Scientist: The target is an inhibitor I9 domain-containing protein from Ceratopteris richardii: MVEEAKVYIVYMERQERASPETLESSHLQILTSLLGSEEAAMAALLYSYKTTVNGFSAKLTSAQAEELRGKPGVLQVTESQTFQLQGETATTKPNVM

The starting binder is a nanobody: QVQLQESGGGLVQPGGSLRLSCIASGRDSDADATGWFRQVPGKERTFVSGISFIFGRMYYVNSVKGRFTISRDRAKNTVYLQMNSLKPEDTAVYYCAAQDISKGKEYWGQGTQVTVSS

The two are predicted to dock like this:
Amino acid sequence: MVEEAKVYIVYMERQERASPETLESSHLQILTSLLGSEEAAMAALLYSYKTTVNGFSAKLTSAQAEELRGKPGVLQVTESQTFQLQGETATTKPNVM
Amino acid sequence: QVQLQESGGGLVQPGGSLRLSCIASGRDSDADATGWFRQVPGKERTFVSGISFIFGRMYYVNSVKGRFTISRDRAKNTVYLQMNSLKPEDTAVYYCAAQDISKGKEYWGQGTQVTVSS
């Protein structure tokens, strides 16, 4: 049974003085560590939230989402069934190598 | 499209108070979070305070805790920043920013000047 990637919203602690650029870089770094490469991280990342809420949305398997829940600075990981970037219908498919 | 409009800036003496307003309007103007940044000329914008409607959380940087209060009037689609005990170092242009998390969008206002001097 192939585990399907779905859209998850990842909520992180708000750093007091982190710039939007610094927050954005940290989102990509966490995904790179989780997925094994920057290329995979960039492919999975949907959006970086970098003003009030520090977090991001990404295409992840449920196992990857659960691994994220255990990382320092991650407060909550929630599956989003209604995420829609720029009018695109969110369709989650397995990430095949 | 969402439009944000700040108001309530001005000139005030040290120890004084101001109340900033951020009014959201336009199609699909519901936001999941709204916050305030400030910018001094020659420096990047820095976070001041925010309110997340989806998580029910309020955020403040340490330098404004106890002096600034963020709040929301949902009926008016407005977020307020009550600024008390103002200091000269609070002088900046204050910008509001809103997040639509489910659509992956963030919006900025045009800014309002706050000047604290004797």
């Amino acid at each position: 049974m192939v585990e399907e990637a779905k859209v998850y919203i990842v909520y992180m602690e708000r750093q007091e003085r982190a710039s939007p650029e610094t927050l954005e870089s940290s989102h990509l770094q966490i995904l790179t560590s989780l997925l094994g490469s920057e290329e995979a991280a960039m492919a999975a990342l949907l959006y970086s939230y970098k003003t009030t809420v520090n977090g991001f949305s990404a295409k992840l398997t449920s196992a990857q989402a659960e691994e994220l829940r255990g990382k320092p600075g991650v407060l909550q990981v929630t599956e989003s069934q209604t995420f829609q970037l720029q009018g695109e219908t969110a369709t989650t498919k397995p990430n095949v190598m | 499209q969402v439009q944000l409009q700040e108001s309530g800036g001005g000139l005030v003496q040290p120890g004084g108070s101001l109340r900033l307003s951020c009014i959201a309007s336009g199609r699909d103007s519901d936001a999941d979070a709204t916050g305030w940044f400030r910018q001094v000329p020659g420096k990047e914008r820095t976070f001041v305070s925010g309110i997340s409607f989806i998580f029910g959380r309020m955020y403040y940087v340490n330098s404004v805790k106890g002096r600034f209060t963020i709040s929301r009037d949902r009926a008016k689609n407005t977020v307020y920043l009550q600024m008390n005990s103002l200091k000269p170092e609070d002088t900046a242009v204050y910008y509001c920013a809103a997040q639509d998390i489910s659509k992956g969008k963030e919006y900025w206002g045009q800014g309002t000047q706050v000047t604290v001097s004797s």

Where do they meet?

Colleague: Mainly around target residues Y47 to V53. With numbering sequential along each chain, not by an antibody scheme, the binder's CDR1 lies against target T52 and CDR2 reaches Y11. CDR3 covers target I9, Y49 and V53 and extends to Q84, while framework aromatics rest on T51. Nothing here has been made or tested; structures and binding effects alike are predictions.

Scientist: I'm thinking about G to P at binder position 104. Worth it?

Colleague: Probably not; binding is predicted to fall. In CDR3, G104 only brushes target Y47, Y49, F83 and L85, yet the mutant has no reliable placement. Proline may restrict a backbone shape that glycine allows.

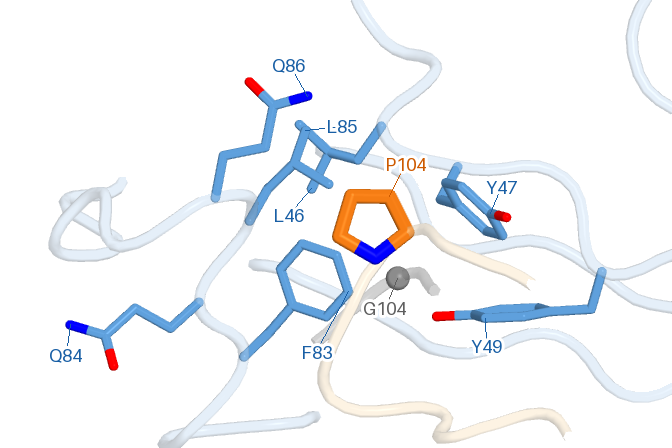
G to P at 104, overlaid on the parent's pose near target Y47, Y49 and F83, with the old residue gray, the new orange and the target blue. Only one of the repeated predictions is pictured each time, with dashes for its possible hydrogen bonds; some don't hold up in repeat predictions, and the text doesn't count them.

Scientist: Does the nanobody bind better with G to L at position 35?

Colleague: No, it is predicted to bind worse. G35 in CDR1 hydrogen-bonds to target T52 through its backbone. The mutant's pose is uncertain, but leucine could crowd that close approach.

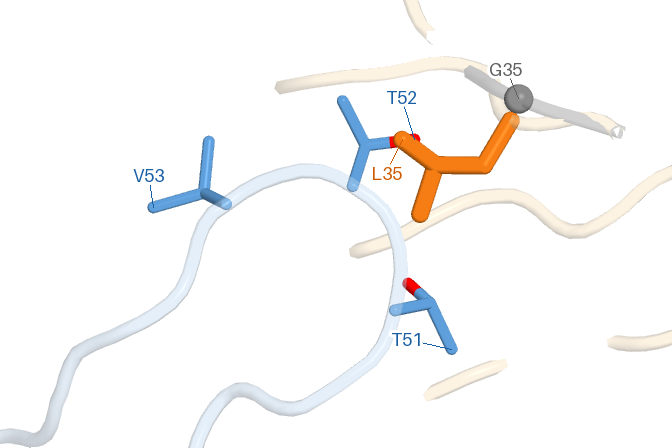
G to L at 35, overlaid near target T51, T52 and V53.

Scientist: Is the mutant with I to V at 101 and G to P at 104 predicted to be better?

Colleague: No, predicted worse, with no dependable pose. The binder's I101 nestles against target I9, Y49 and V53. The proline is already unfavorable alone, so this says little about valine.

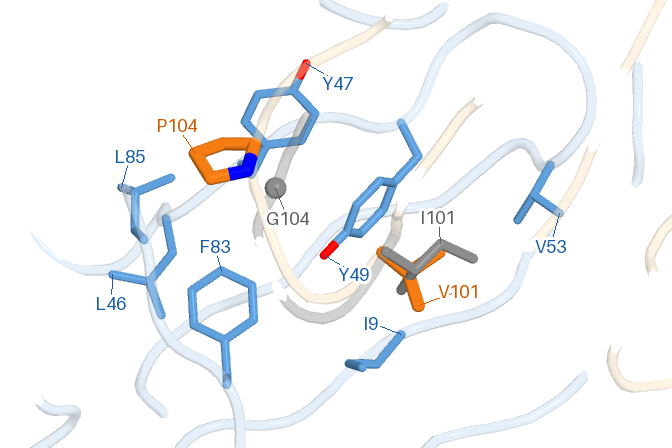
I to V at 101 and G to P at 104, overlaid near target I9, Y49 and F83.

Scientist: Is Y to F at position 59 worth making?

Colleague: Probably not; weaker binding is expected. Y59 in CDR2 leans on target T52. Phenylalanine removes only the hydroxyl, yet the pose becomes uncertain. The contacts don't explain why.

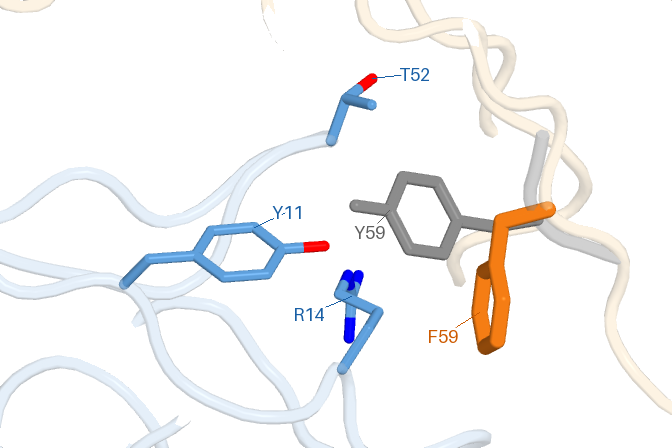
Y to F at 59, overlaid near target Y11, R14 and T52.

Scientist: Does binding improve with I to V at 101 and K to Q at 105?

Colleague: No, predicted binding is worse. This shortens the side chain facing target I9 and V53 and removes a charge that grazes Y47. The mutant cannot be placed reliably, and neither substitution can be singled out.

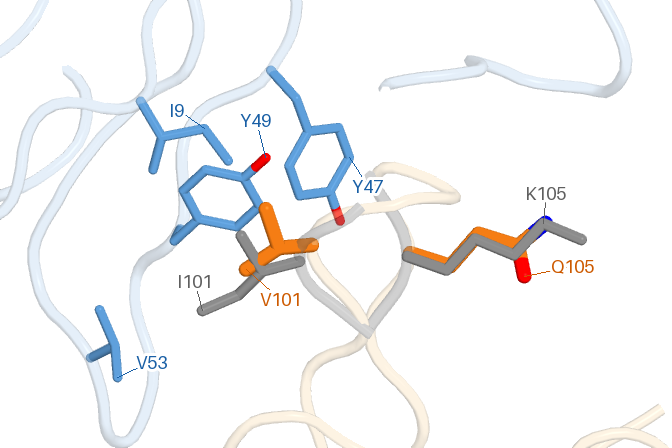
I to V at 101 and K to Q at 105, overlaid near target I9, Y47 and Y49.

Scientist: Is the mutant with R to E at position 57 the better binder?

Colleague: No, predicted worse. R57 in CDR2 only skims target L75, and the mutant has no clear pose. Target E13 is nearby, so the reversed charge might be repelled.

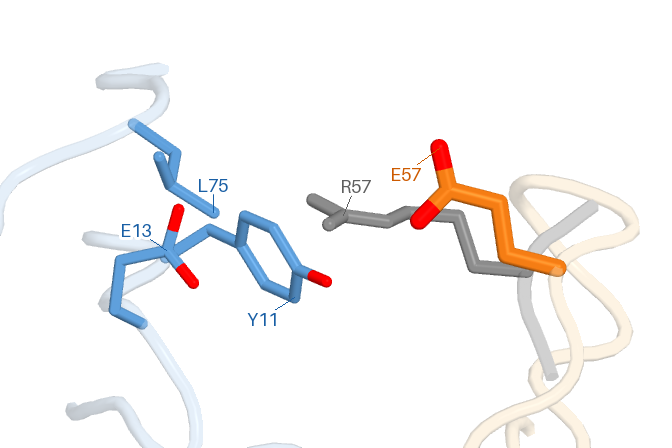
R to E at 57, overlaid near target Y11, E13 and L75.

Scientist: How about Q to K at 99 with S to I at 102? Worth it?

Colleague: Probably not; binding is predicted to fall sharply, leaving no trustworthy pose. The binder's Q99 hydrogen-bonds to target T51 and the V53 backbone, while S102 pairs backbones with target Q84. Lysine cannot both donate and accept hydrogen bonds as glutamine does, a plausible cause, though isoleucine may contribute.

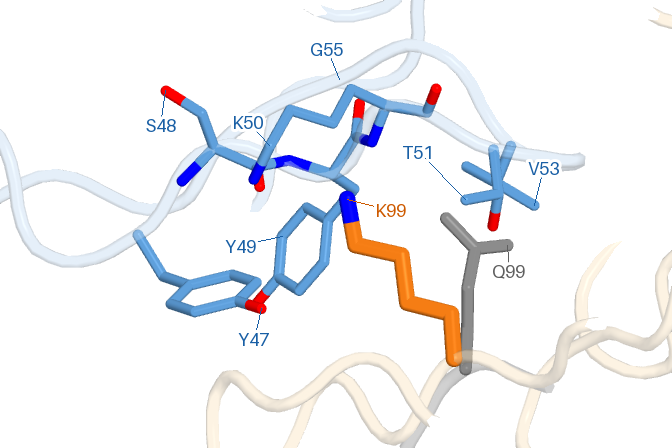
Q to K at 99, overlaid near target K50, T51 and V53.

Scientist: Does it bind better with G to L at 35 and K to Q at 105?

Colleague: No, the prediction is worse, and the pose unresolved. Leucine may again crowd target T52. That leaves the effect of changing K105, beside target Y47, unknown.

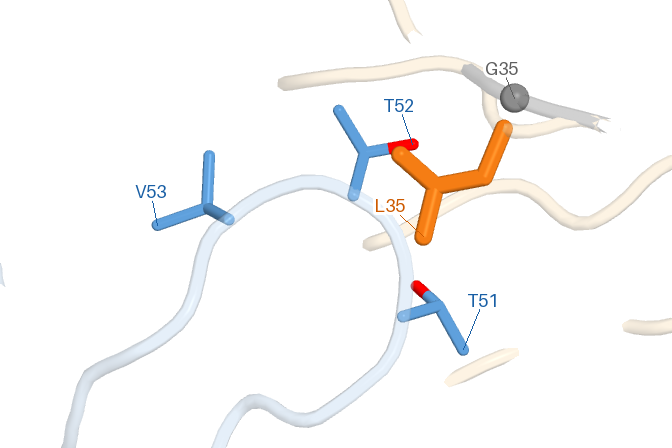
G to L at 35, overlaid beside target T51, T52 and V53.

Scientist: Is I to A at position 101 predicted to give a better binder?

Colleague: No, predicted worse. The mutant lacks a convincing pose, and alanine's methyl is probably too small to cover the hydrophobic patch of target I9, Y49 and V53.

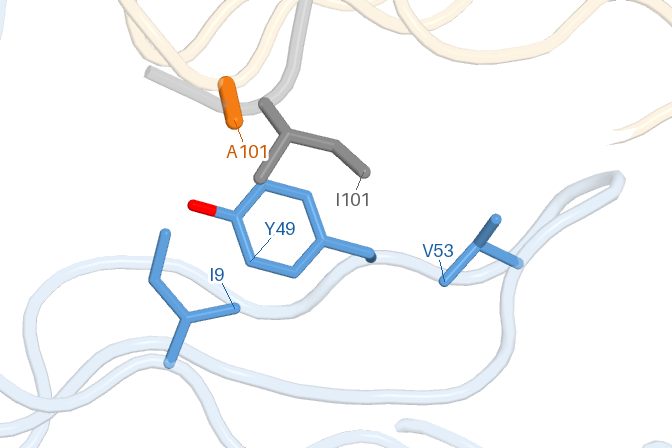
I to A at 101, overlaid near target I9, Y49 and V53.

Scientist: Would I to V at 101 with S to H at 102 be worthwhile?

Colleague: Probably not; a drop in binding is predicted. These neighbors hold CDR3 against target Y49 and Q84 through backbone hydrogen bonds. With the mutant's placement uncertain, the contacts offer no explanation.

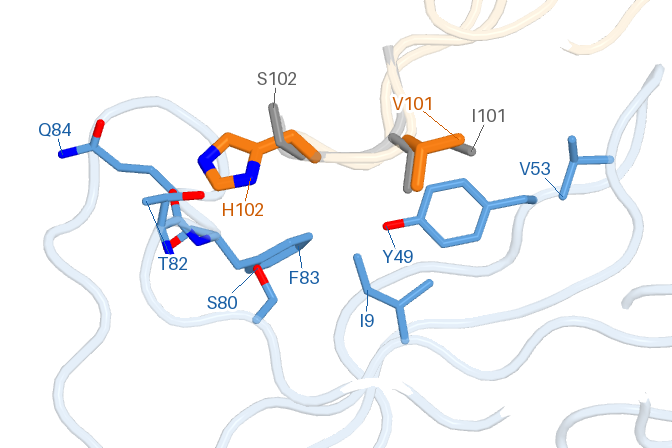
I to V at 101 and S to H at 102, overlaid near target Y49, S80 and Q84.

Scientist: Does A to I at position 33 make it bind better?

Colleague: No, computed binding is worse. A33 in CDR1 sits against target T52, where a larger, branched side chain may not fit. No firm pose emerges, and the starting design remains the parent.

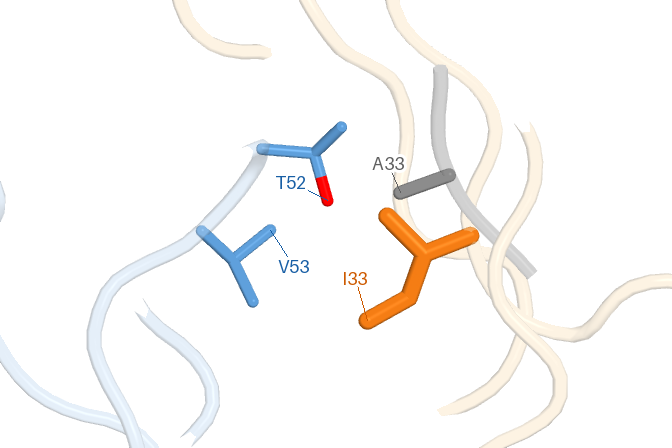
A to I at 33, near target T52 and V53.

Scientist: Is the mutant with F to L at 55 and S to H at 102 the better binder?

Colleague: Yes, predicted better, and it becomes the parent. L55 in CDR2 keeps phenylalanine's contact with target Y11. H102 retains the backbone pairing with target Q84 and adds a hydrogen bond to S80, plausibly through its longer reach. Binder R57 gains a salt bridge to target E13 and packing on L75, and I101 reaches Y11, though Q99 loses its packing against T51. Neither substitution can take sole credit.

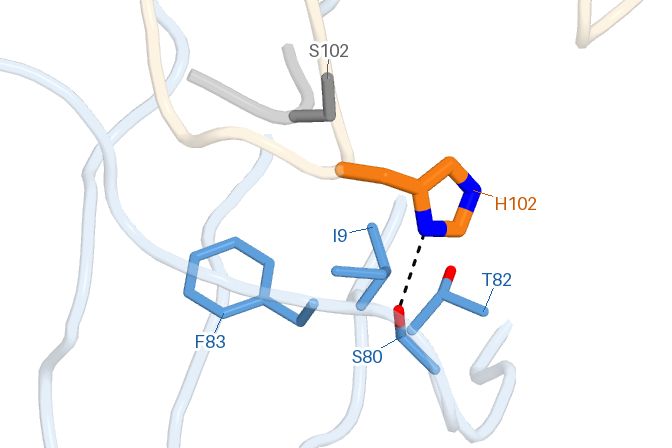
S to H at 102, near target I9, S80, T82 and F83.

Scientist: On that parent, is S to I at position 52 worth it?

Colleague: Probably, yes. A gain in binding is predicted. The CDR2 serine hardly reaches target T52 and V53, whereas isoleucine packs against Y11 and V53, likely a better match for that nonpolar surface. Binder L55 also reaches target Q76, and Q99 bonds to the T52 backbone, although A33, T34 and Y59 lose contacts with T52. This substitution is kept.

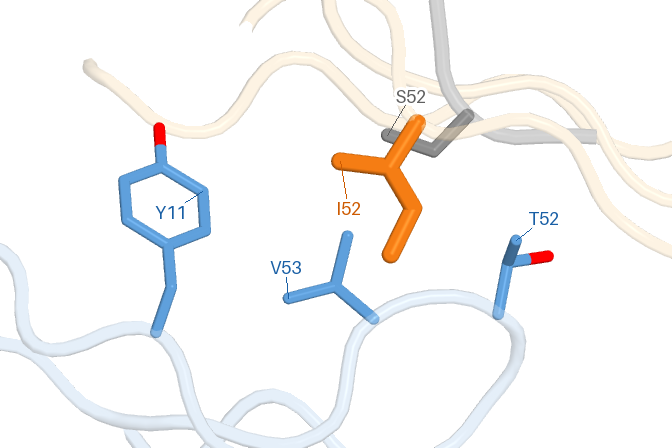
S to I at 52, near target Y11, T52 and V53.

Scientist: Does the new parent bind better with Q to R at position 99?

Colleague: No, it is predicted to bind far worse, with no credible pose. Q99 now hydrogen-bonds to target T51 and the backbone of T52 and V53. Together with the lysine mutant, this suggests that the loop suits a neutral amide better than a long, positive side chain.

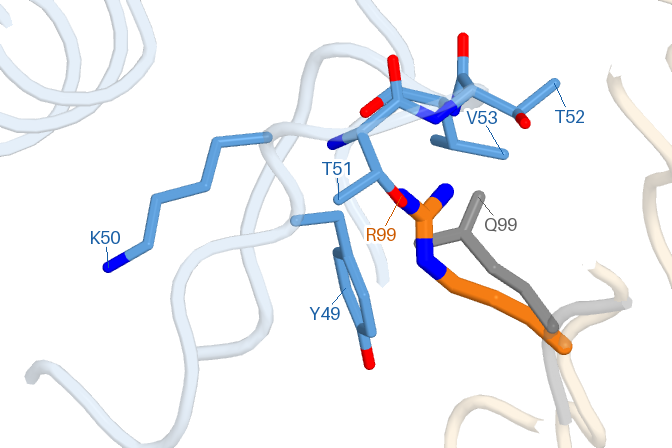
Q to R at 99, overlaid near target T51, T52 and V53.

Scientist: Is I to V at position 101, alone on this parent, predicted to be better?

Colleague: Yes, predicted far better, and it is carried forward. Valine keeps the packing on target I9 and Y49 and the backbone hydrogen bond to Y49, but gives up V53. Binder A33 regains target T52, I54 reaches Q76 and L55 reaches L75, while framework V61 and N62 release E16. The smaller side chain may let the binder settle differently. The earlier valine mutants all carry a second substitution and lack L55 and I52. Even the pairing with H102 loses there, so the benefit seems to depend on context.

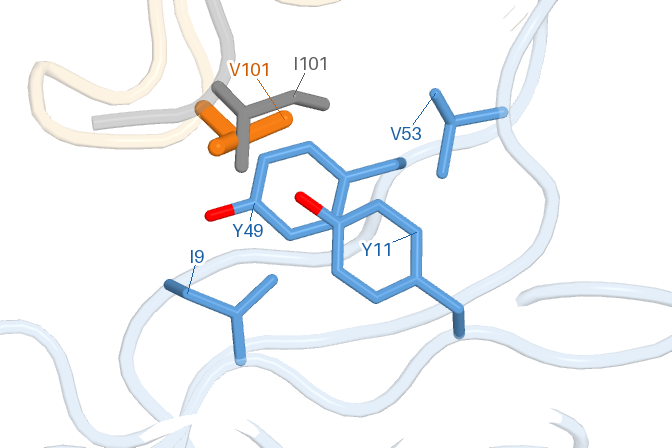
I to V at 101, near target I9, Y11, Y49 and V53.

Scientist: I'm considering Y to L at 59 with K to N at 103. Worth it?

Colleague: Probably not; a large loss of binding is predicted. Y59 now rests on target R14, which leucine only grazes. K103 in CDR3 lies against target Q86 and pairs with its backbone, whereas N103 makes a backbone hydrogen bond to Y47 instead. Binder I54 also loses target Q76, and new framework contacts with T52 and E16 apparently fail to compensate. Either substitution, or both, could be responsible.

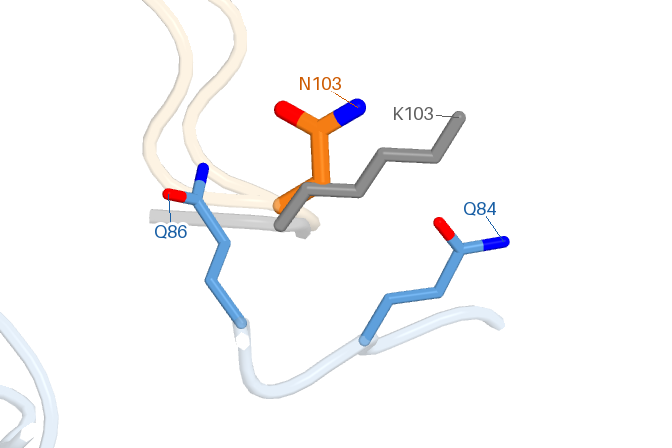
K to N at 103, near target Q84 and Q86.

Scientist: Which design comes out best overall?

Colleague: The one with S to I at 52, F to L at 55, I to V at 101 and S to H at 102. It has a confidently modelled interface and is predicted to bind far better than the start: QVQLQESGGGLVQPGGSLRLSCIASGRDSDADATGWFRQVPGKERTFVSGIIFILGRMYYVNSVKGRFTISRDRAKNTVYLQMNSLKPEDTAVYYCAAQDVHKGKEYWGQGTQVTVSS

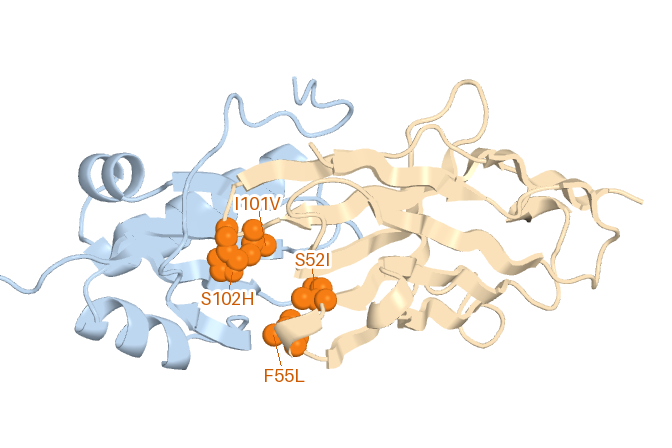
The final complex, with the target pale blue, the binder pale orange and the substituted side chains as orange spheres.

Scientist: So what does this target want from a binder?

Colleague: The predictions favor a close fit around target T51 to V53, with glutamine at binder position 99 supplying hydrogen bonds, small residues at 33 and 35, and F37 against T51. They favor aliphatic side chains at 52, 54 and 55 over target Y11, V53, L75 and Q76. With those in place, valine at 101 suits target I9 and Y49. Further along CDR3, H102 bonds to target S80, and the backbones of H102 and K103 pair with Q84 and Q86.

They disfavor bulk at binder positions 33 and 35, positive charge at 99, glutamate at 57, alanine at 101 and proline at 104. Keeping Y59 and K103 is the safer expectation. A substitution that loses in a pair can still merit a try alone, especially once the parent has changed.